The target is a necrosis-inducing factor-domain-containing protein from Podosporaceae: MKLTIPTLTLTLLLTTPSTAIPTTTKRANSCGASTFSVDTTSQATPAHCQTLITLLSSAAFPSYNWPLENTWKSMLTYDTCSFTARTTRSNTRGQIGNEDVYDLLRDTLRDGNRGGLVGAKGVMNCGGVEVEWRVLRSSGNEGGTFIPGLGRIKE

The starting design is a 67-residue minibinder: QTLAERLKELLKENALNKDYEEFRKKAKKVVKEFFKEQGKESELSDPLLEALLAAVKDEYKEVRKKQ

Predicted structure:
């Protein structure tokens, strides 16, 4: 310990009780690190993806895991922006959590913008199951915005 | 109680209500009250509110279709 004994440090300890202790999150996160590729073939408006990020971090969105199969499935869609995922192997079930989706949408907004629009794709391992995902322009068949416990994404 | 649970209750109460605009006003009030009770009224931007109401509209349509 090379720190001197600044008396002000003791005062700061009395005024900063809220450190490093994790609070219970209302999100689920089941996946490891993902690959990331920009995808310009089907792009969404950034503001629409930002609305999904805001929804995922809001009080309206509890911790949730989407069941996945080898068929592409939309986790969330708002206007032009859709987050989709599937397992990469046939006859294989997996999961993706709302924190995983939040992180990947955030990464897409940060790194996936080309020409003022966003799109990306990647692959990751979720609880031992390989999952591929895409952020892309909605086809119009995704059934709308999802709130866990209300509807639209069938389980 | 989650927002989804409150909205389901509203949907049940309005299962026979054919006036979507009246239902939409009630749903908006439920959403606003929920965020206010959470101390997060400032998080409820217009785009977020519209996204939540779009999800509710889709479920209202399903409930009405089964009447």
């Amino acid at each position: 310990m090379k720190l001197t004994i600044p008396t002000l440090t003791l005062t700061l300890l009395l005024t900063t009780p809220s450190t490093a202790i994790p609070t219970t999150t209302k999100r689920a996160n089941s996946c490891g690190a993902s690959t990331f590729s920009v995808d310009t073939t089907s792009q969404a408006t950034p503001a629409h993806c930002q609305t999904l990020i805001t929804l995922l971090s809001s009080a309206a969105f509890p911790s949730y895991n989407w069941p996945l199969e080898n068929t592409w499935k939309s986790m969330l869609t708002y206007d032009t922006c859709s987050f989709t995922a599937r397992t990469t192997r046939s006859n294989t079930r997996g999961q993706i959590g709302n924190e995983d989706v939040y992180d990947l949408l955030r990464d897409t907004l940060r790194d996936g913008n080309r020409g003022g629009l966003v799109g990306a794709k990647g692959v990751m391992n979720c609880g031992g199951v390989e999952v591929e995902w895409r952020v892309l322009r909605s086809s119009g068949n995704e059934g709308g915005t999802f709130i866990p416990g209300l509807g639209r994404i069938k389980e | 109680q989650t927002l989804a649970e409150r909205l389901k209750e509203l949907l049940k109460e309005n299962a026979l209500n054919k006036d979507y605009e009246e239902f939409r006003k009630k749903a908006k009030k439920v959403v606003k009250e929920f965020f206010k009770e959470q101390g997060k009224e400032s998080e409820l931007s217009d785009p977020l509110l519209e996204a939540l109401l779009a999800a509710v509209k889709d479920e209202y349509k399903e409930v009405r279709k089964k009447q």

The site spans a target helix bearing T51, T54 and L55, the loop from S58 to A60, the strand residue Y78, and a long loop from G143 to R152. The binder's third helix lies across it, with support from the first two. All structures and binding effects here are computed rather than measured. Each variant mutates the binder and is compared with the parent, the best design so far.

## Position 55, glutamine

Is A to Q at position 55 affinity-enhancing, affinity-reducing or neutral? Affinity-reducing, the prediction says. In the third helix, A55 rests against target T145 and I147. Q55 leaves T145, reaches target F146 and L150, and hydrogen-bonds to the backbone of F146 and I147. Binder A51 also gains F146, but binder L52 loses target A60. The new bonds apparently do not repay the cost of fitting a longer side chain.

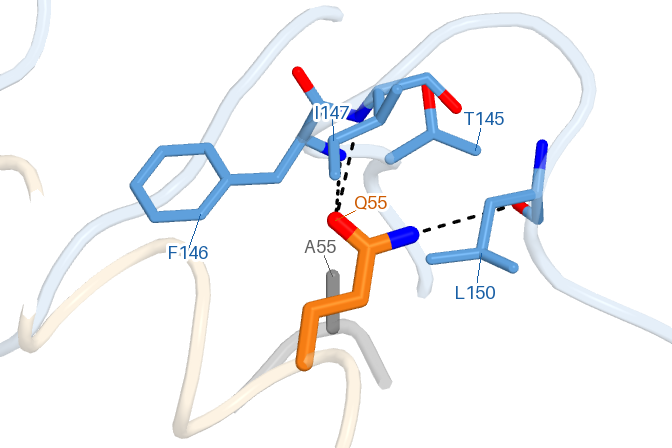
A to Q at position 55, with the old side chain gray, the new one orange, and target T145, F146, I147 and L150 blue. In every panel, a dashed line is a polar contact in that particular model; the text counts only contacts that most of the models share.

## Position 54, asparagine

Is binding impaired by A to N at position 54? Not at all; it is predicted to be enhanced. A54, in the third helix, has no stable contact, and N54 only grazes target Y78 and T145. Its neighbors gain more: binder E50 now lies against Y78 and hydrogen-bonds to it, and binder A51 meets T145. The benefit may therefore be indirect, through better seating of the helix. This variant becomes the parent.

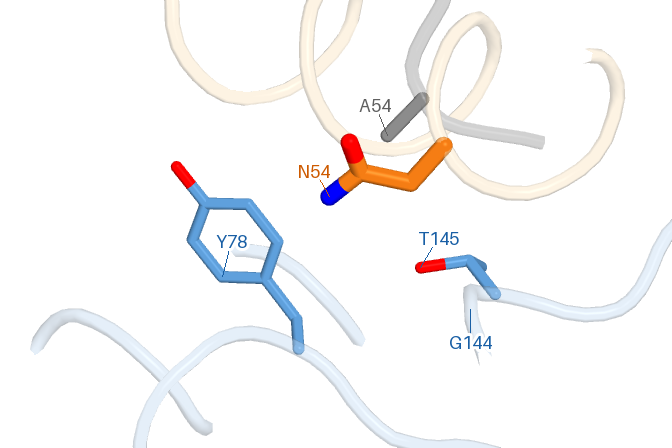
A to N at position 54, with target Y78, G144 and T145.

## Position 55, asparagine

Will the target be bound less tightly after A to N at position 55? Yes, far less tightly, as modelled. N55 trades target T145 for F146 and adds a hydrogen bond to the backbone of target I147, while binder E62 loses target R152. Again, a backbone bond seems a poor exchange for alanine's close fit.

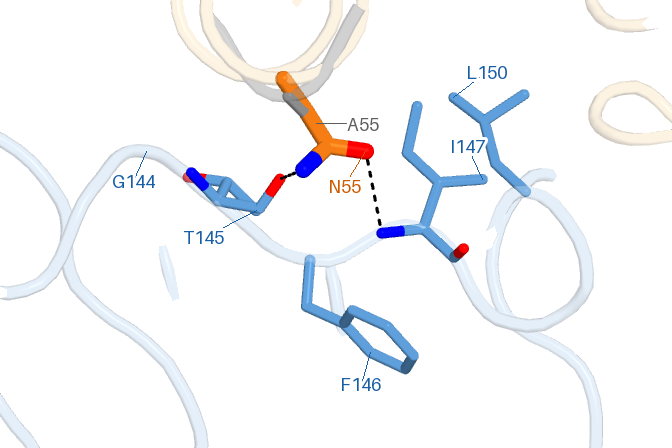
A to N at position 55, with target T145, F146 and I147.

## Position 55, methionine

How should A to M at position 55 be classified: affinity-enhancing, affinity-reducing or neutral? It is predicted to be strongly affinity-reducing. M55 keeps target T145 and I147 and adds F146, and binder Q38 gains target A59. However, binder E50 stops packing against target Y78, binder A51 leaves T145, and binder D58 loses its hydrogen bond to the backbone of target G144. Binder K66 also nears the like-charged target R152. Since polar and nonpolar replacements both fare worse, size is the likely problem.

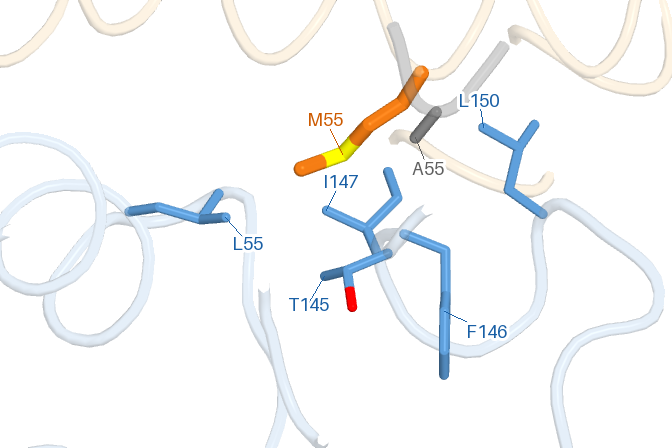
A to M at position 55, with target L55, T145, F146 and I147.

## Position 43, asparagine

Does E to N at position 43 impair binding? Yes, predicted binding is severely impaired. E43 sits in a binder loop and only brushes target S58 and A59, yet the variant cannot be placed reliably on the target. Such light contacts do not explain the loss.

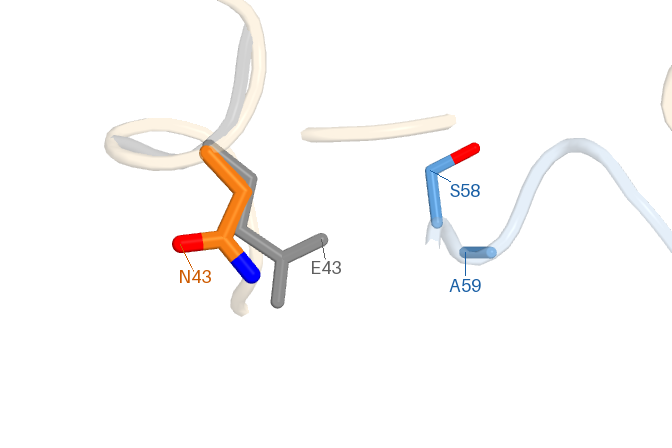
E to N at position 43, laid onto the parent's pose beside target S58 and A59.

## Positions 52 and 54

Will the target be held less tightly after L to A at position 52 and N to H at position 54? Yes, a much looser hold is expected. L52 nestles among target L55, A60 and I147, while N54 skims target Y78 and T145. No dependable arrangement emerges for the variant. Alanine could leave a hole in this hydrophobic cluster, but its effect cannot be separated from the histidine's.

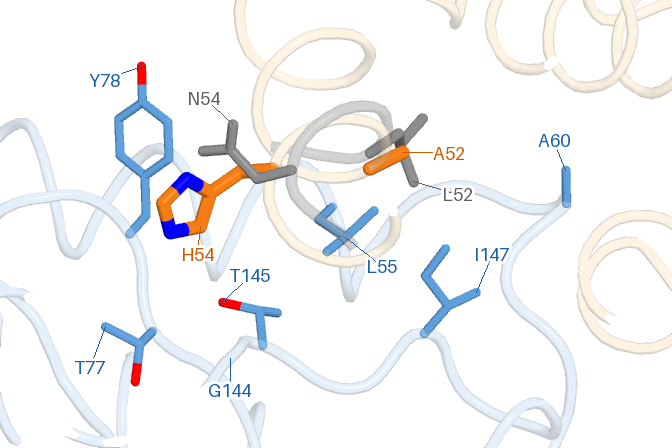
L to A at position 52 and N to H at position 54, with target L55, A60, Y78, T145 and I147.

## Position 4, lysine

Does A to K at position 4 enhance affinity, reduce it or leave it unchanged? It sharply reduces computed affinity. A4, in the first helix, lies against target G149 and L150, and with K4 the binder's placement becomes uncertain. A methyl group can sit close to a glycine backbone, where lysine probably lacks room.

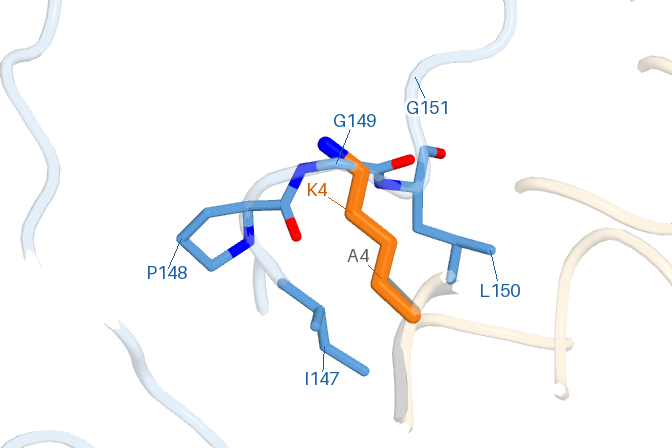
A to K at position 4, laid onto the parent's pose beside target I147 through G151.

## Position 4, arginine

Is binding impaired by A to R at position 4? Yes, greatly, according to the prediction. Alanine's fit against target G149 and L150 again gives way to an unreliable complex. Arginine and lysine are both long and positive, so bulk, charge or both may be responsible.

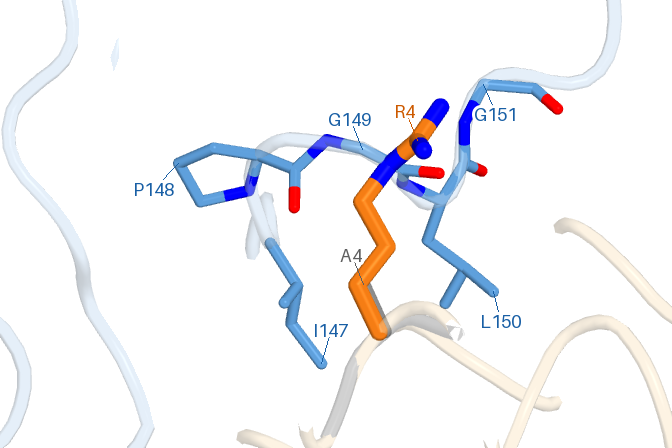
A to R at position 4, laid onto the parent's pose beside target I147 through G151.

## Position 56, tryptophan

Will the target be bound less tightly after V to W at position 56? Yes, much less tightly, as computed. V56, in the third helix, just reaches target L150, and the variant has no convincing bound position. A light contact need not mean spare room: the indole ring may crowd the target loop or the binder's own helices.

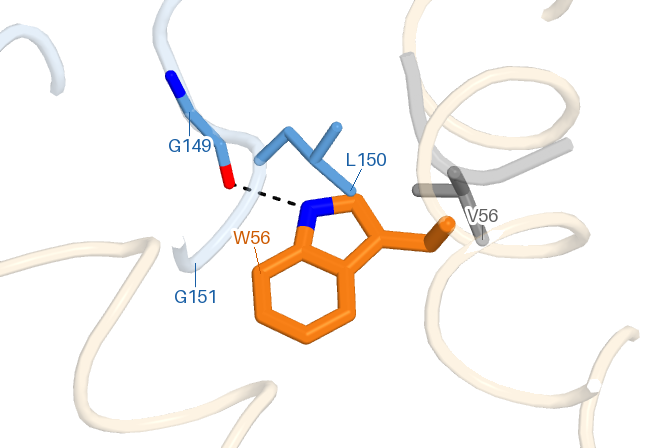
V to W at position 56, with target G149, L150 and G151.

## Position 47, isoleucine

Is P to I at position 47 affinity-enhancing, affinity-reducing or neutral? It is modelled as strongly affinity-reducing. Both side chains touch target T51 from the start of the third helix. Farther along, binder E50 loses its hydrogen bond and packing with target Y78, and binder A51 loses target T145. Proline's rigid ring may set the helix geometry that those contacts need.

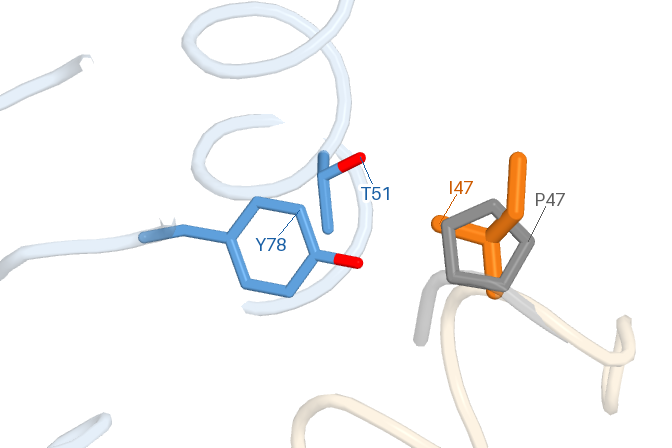
P to I at position 47, with target T51 and Y78.

## Positions 51 and 59

Is binding impaired by A to V at position 51 with E to D at position 59? Yes, a large impairment is predicted. Both sit in the third helix. A51 touches target Y78 and T145, but V51 keeps only Y78. E59 touches target L150 and R152, but D59 keeps only L150. Binder D58 also loses its bond to the backbone of target G144. Valine's branching, aspartate's shorter reach or the lower helix propensity of both could contribute.

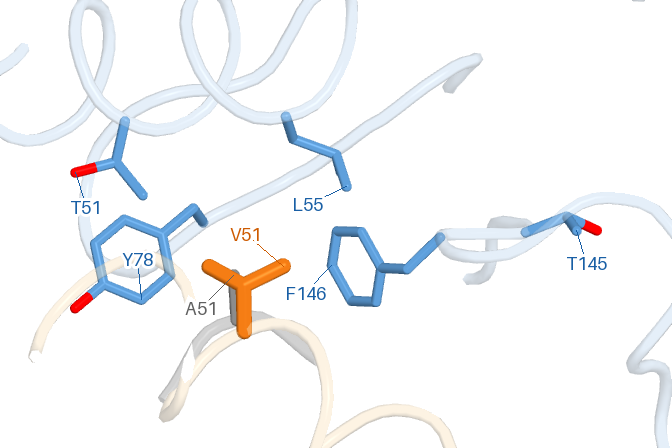
A to V at position 51, with target L55, Y78 and T145.

## Positions 50 and 66

Will the target be bound less tightly after E to D at position 50 and K to N at position 66? No, it is predicted to be bound more tightly. Like E50, D50 lies against target Y78 and hydrogen-bonds to it. Position 66, near the end of the same helix, has no lasting contact before or after. Elsewhere, binder L48 gains target T54, and binder E59 gains target G151. The shorter acid may hold Y78 with less flexibility, and removing lysine may ease repulsion from target R152, but neither mutation is tested alone. Both are carried into the new parent.

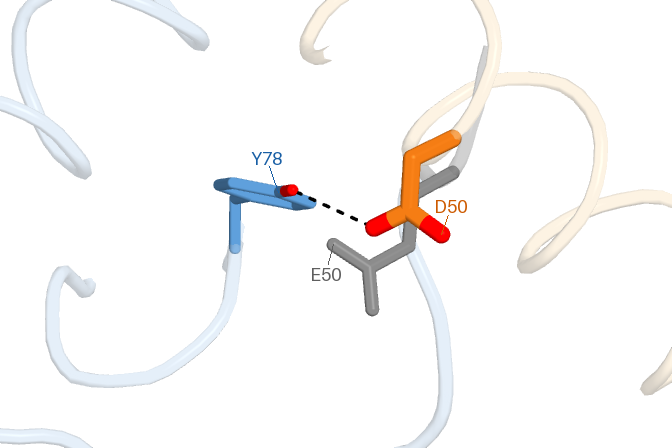
E to D at position 50, with target Y78.

## Position 48, glutamate

Does L to E at position 48 count as affinity-enhancing, affinity-reducing or neutral? Strongly affinity-reducing, by prediction. L48, early in the third helix, covers target T54 and L55, whereas the E48 variant finds no clear placement. Burying a charge against that largely nonpolar surface is probably costly.

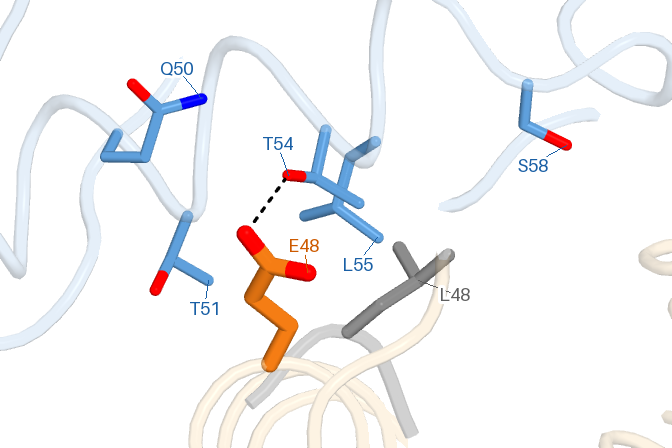
L to E at position 48, with target T51, T54, L55 and S58.

## Positions 38 and 47

Do Q to L at position 38 and P to F at position 47 impair binding? Yes, modelled binding is far weaker. Q38, in the second helix, grazes target A59, and P47 rests on target T51. The new complex is too uncertain to assign contacts. The isoleucine variant makes the loss of proline a suspect, though L38 may contribute.

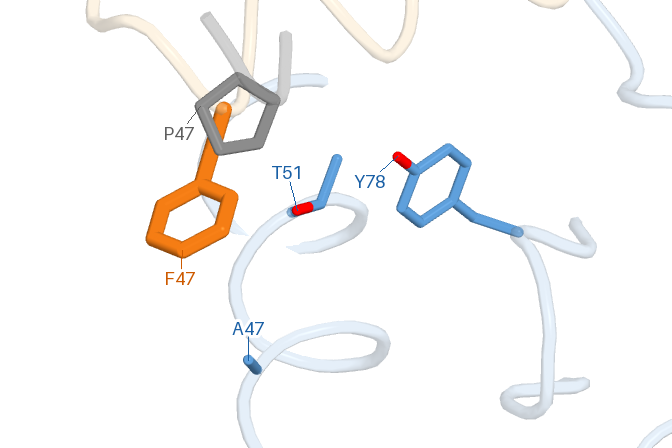
P to F at position 47, with target A47, T51 and Y78.

## Positions 3 and 43

Will the target be held less tightly after L to Q at position 3 and E to N at position 43? Yes, far less tightly, the prediction says. L3, in the first helix, meets target A60, and E43 brushes target T54, S58 and A59. The variant has no trustworthy bound position. N43 alone does this to an earlier parent, so the cost of a polar residue at position 3 remains unknown.

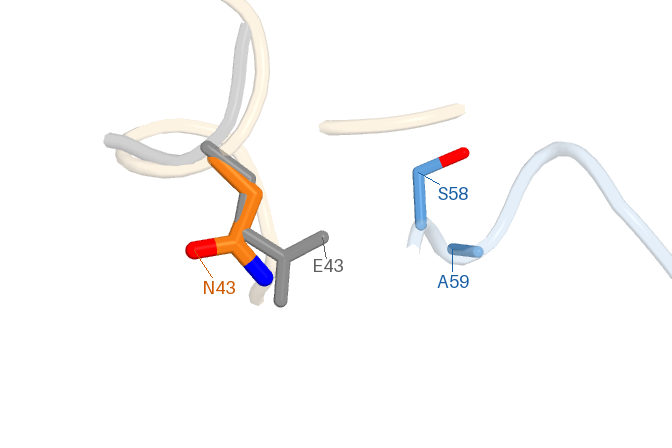
E to N at position 43, laid onto the parent's pose near target S58 and A59.

## Positions 10 and 54

Is L to F at position 10 with N to A at position 54 affinity-enhancing, affinity-reducing or neutral? It is computed to be affinity-reducing. Neither L10 nor F10, in the first helix, steadily touches the target. Position 54 swaps a faint contact with target Y78 for one with target T145. The result agrees with asparagine's earlier benefit, although F10 could also disturb the binder's fold.

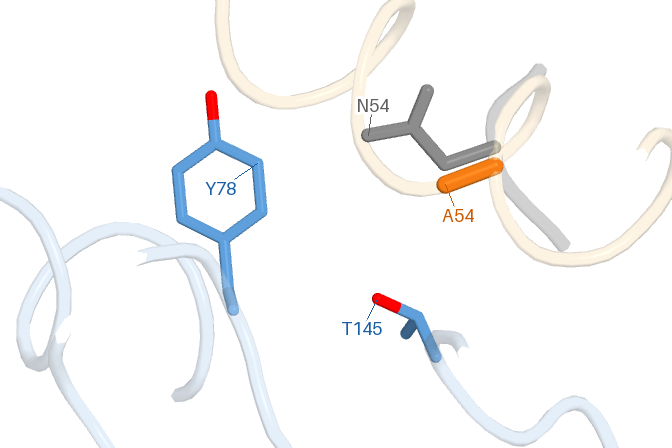
N to A at position 54, with target Y78 and T145.

## Positions 3 and 34

Is binding impaired by L to F at position 3 and F to M at position 34? Yes, it is predicted to be impaired. F3 keeps leucine's contact with target A60 and adds target A59. In the second helix, M34 gives up the contact F34 makes with A59, and binder E59 loses target L150. The new ring apparently does not replace the old one, though either mutation could cause the decline.

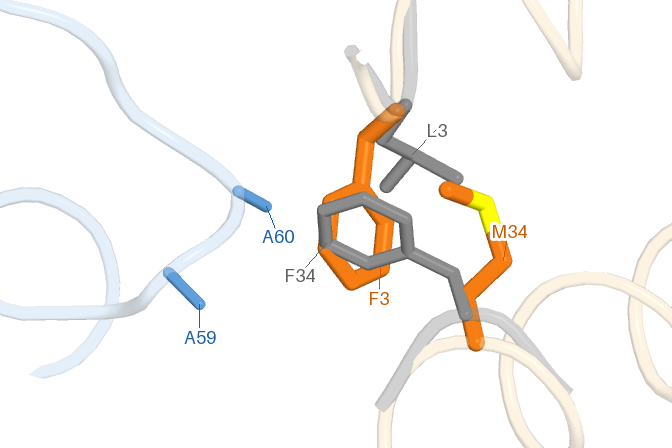
L to F at position 3 and F to M at position 34, with target A59 and A60.

## Positions 52 and 59

Will the target be bound less tightly after L to F at position 52 and E to A at position 59? Yes, much weaker binding is expected. F52 keeps target A60 and I147 and adds target L55, and binder F34 gains A60. The binder's new A59 keeps target L150 but loses G151, and binder A51 leaves target T145. The ring may wedge the helix away from the long loop, or glutamate's reach may be missed.

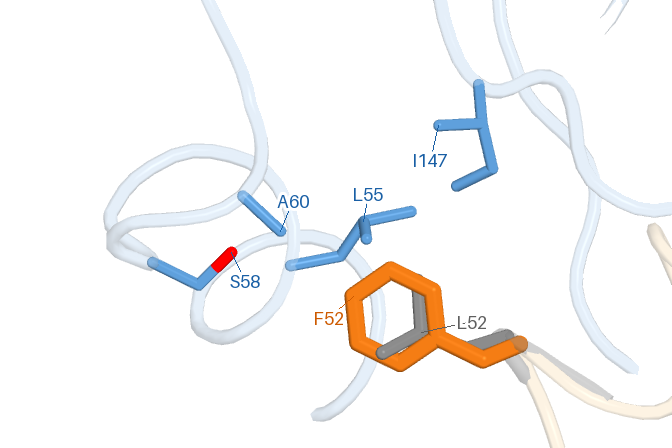
L to F at position 52, with target L55, S58, A60 and I147.

## What the target wants

The best design carries A to N at position 54, E to D at position 50 and K to N at position 66. It has a confidently modelled interface and is predicted to bind far better than the start.

Its sequence is: QTLAERLKELLKENALNKDYEEFRKKAKKVVKEFFKEQGKESELSDPLLDALLNAVKDEYKEVRKNQ

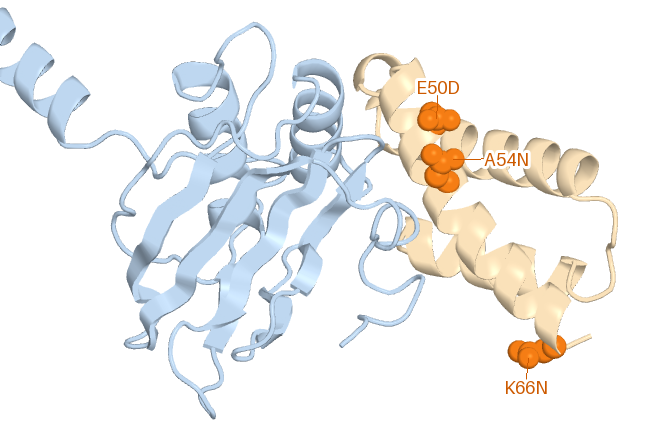
The whole final complex, with the target pale blue, the binder pale orange and the side chains that differ from the start as orange spheres.

The predictions favor a binder whose third helix lies close to the target. Leucines at 48 and 52 cover target T54, L55, A60 and I147, while alanines at 51 and 55 fit against target Y78, T145 and I147. Binder L3, F34 and F35 add hydrophobic cover over target S58 to A60, and binder A4 and K8 meet target G149 and L150. Around this packing, binder D50 hydrogen-bonds to target Y78, and binder D58 and K8 bond to the target backbone at G144 and G149, respectively.

The predictions also favor keeping binder P47 and E43 and placing asparagine at 54. They disfavor larger side chains at binder positions 4 and 55, tryptophan at 56 and glutamate at 48. The case for retaining binder A51, L52 and E59 is less certain, since it rests on paired mutations. Predicted gains come from modest polar changes at the edge of the interface, while extra contacts at its center tend to cost contacts elsewhere.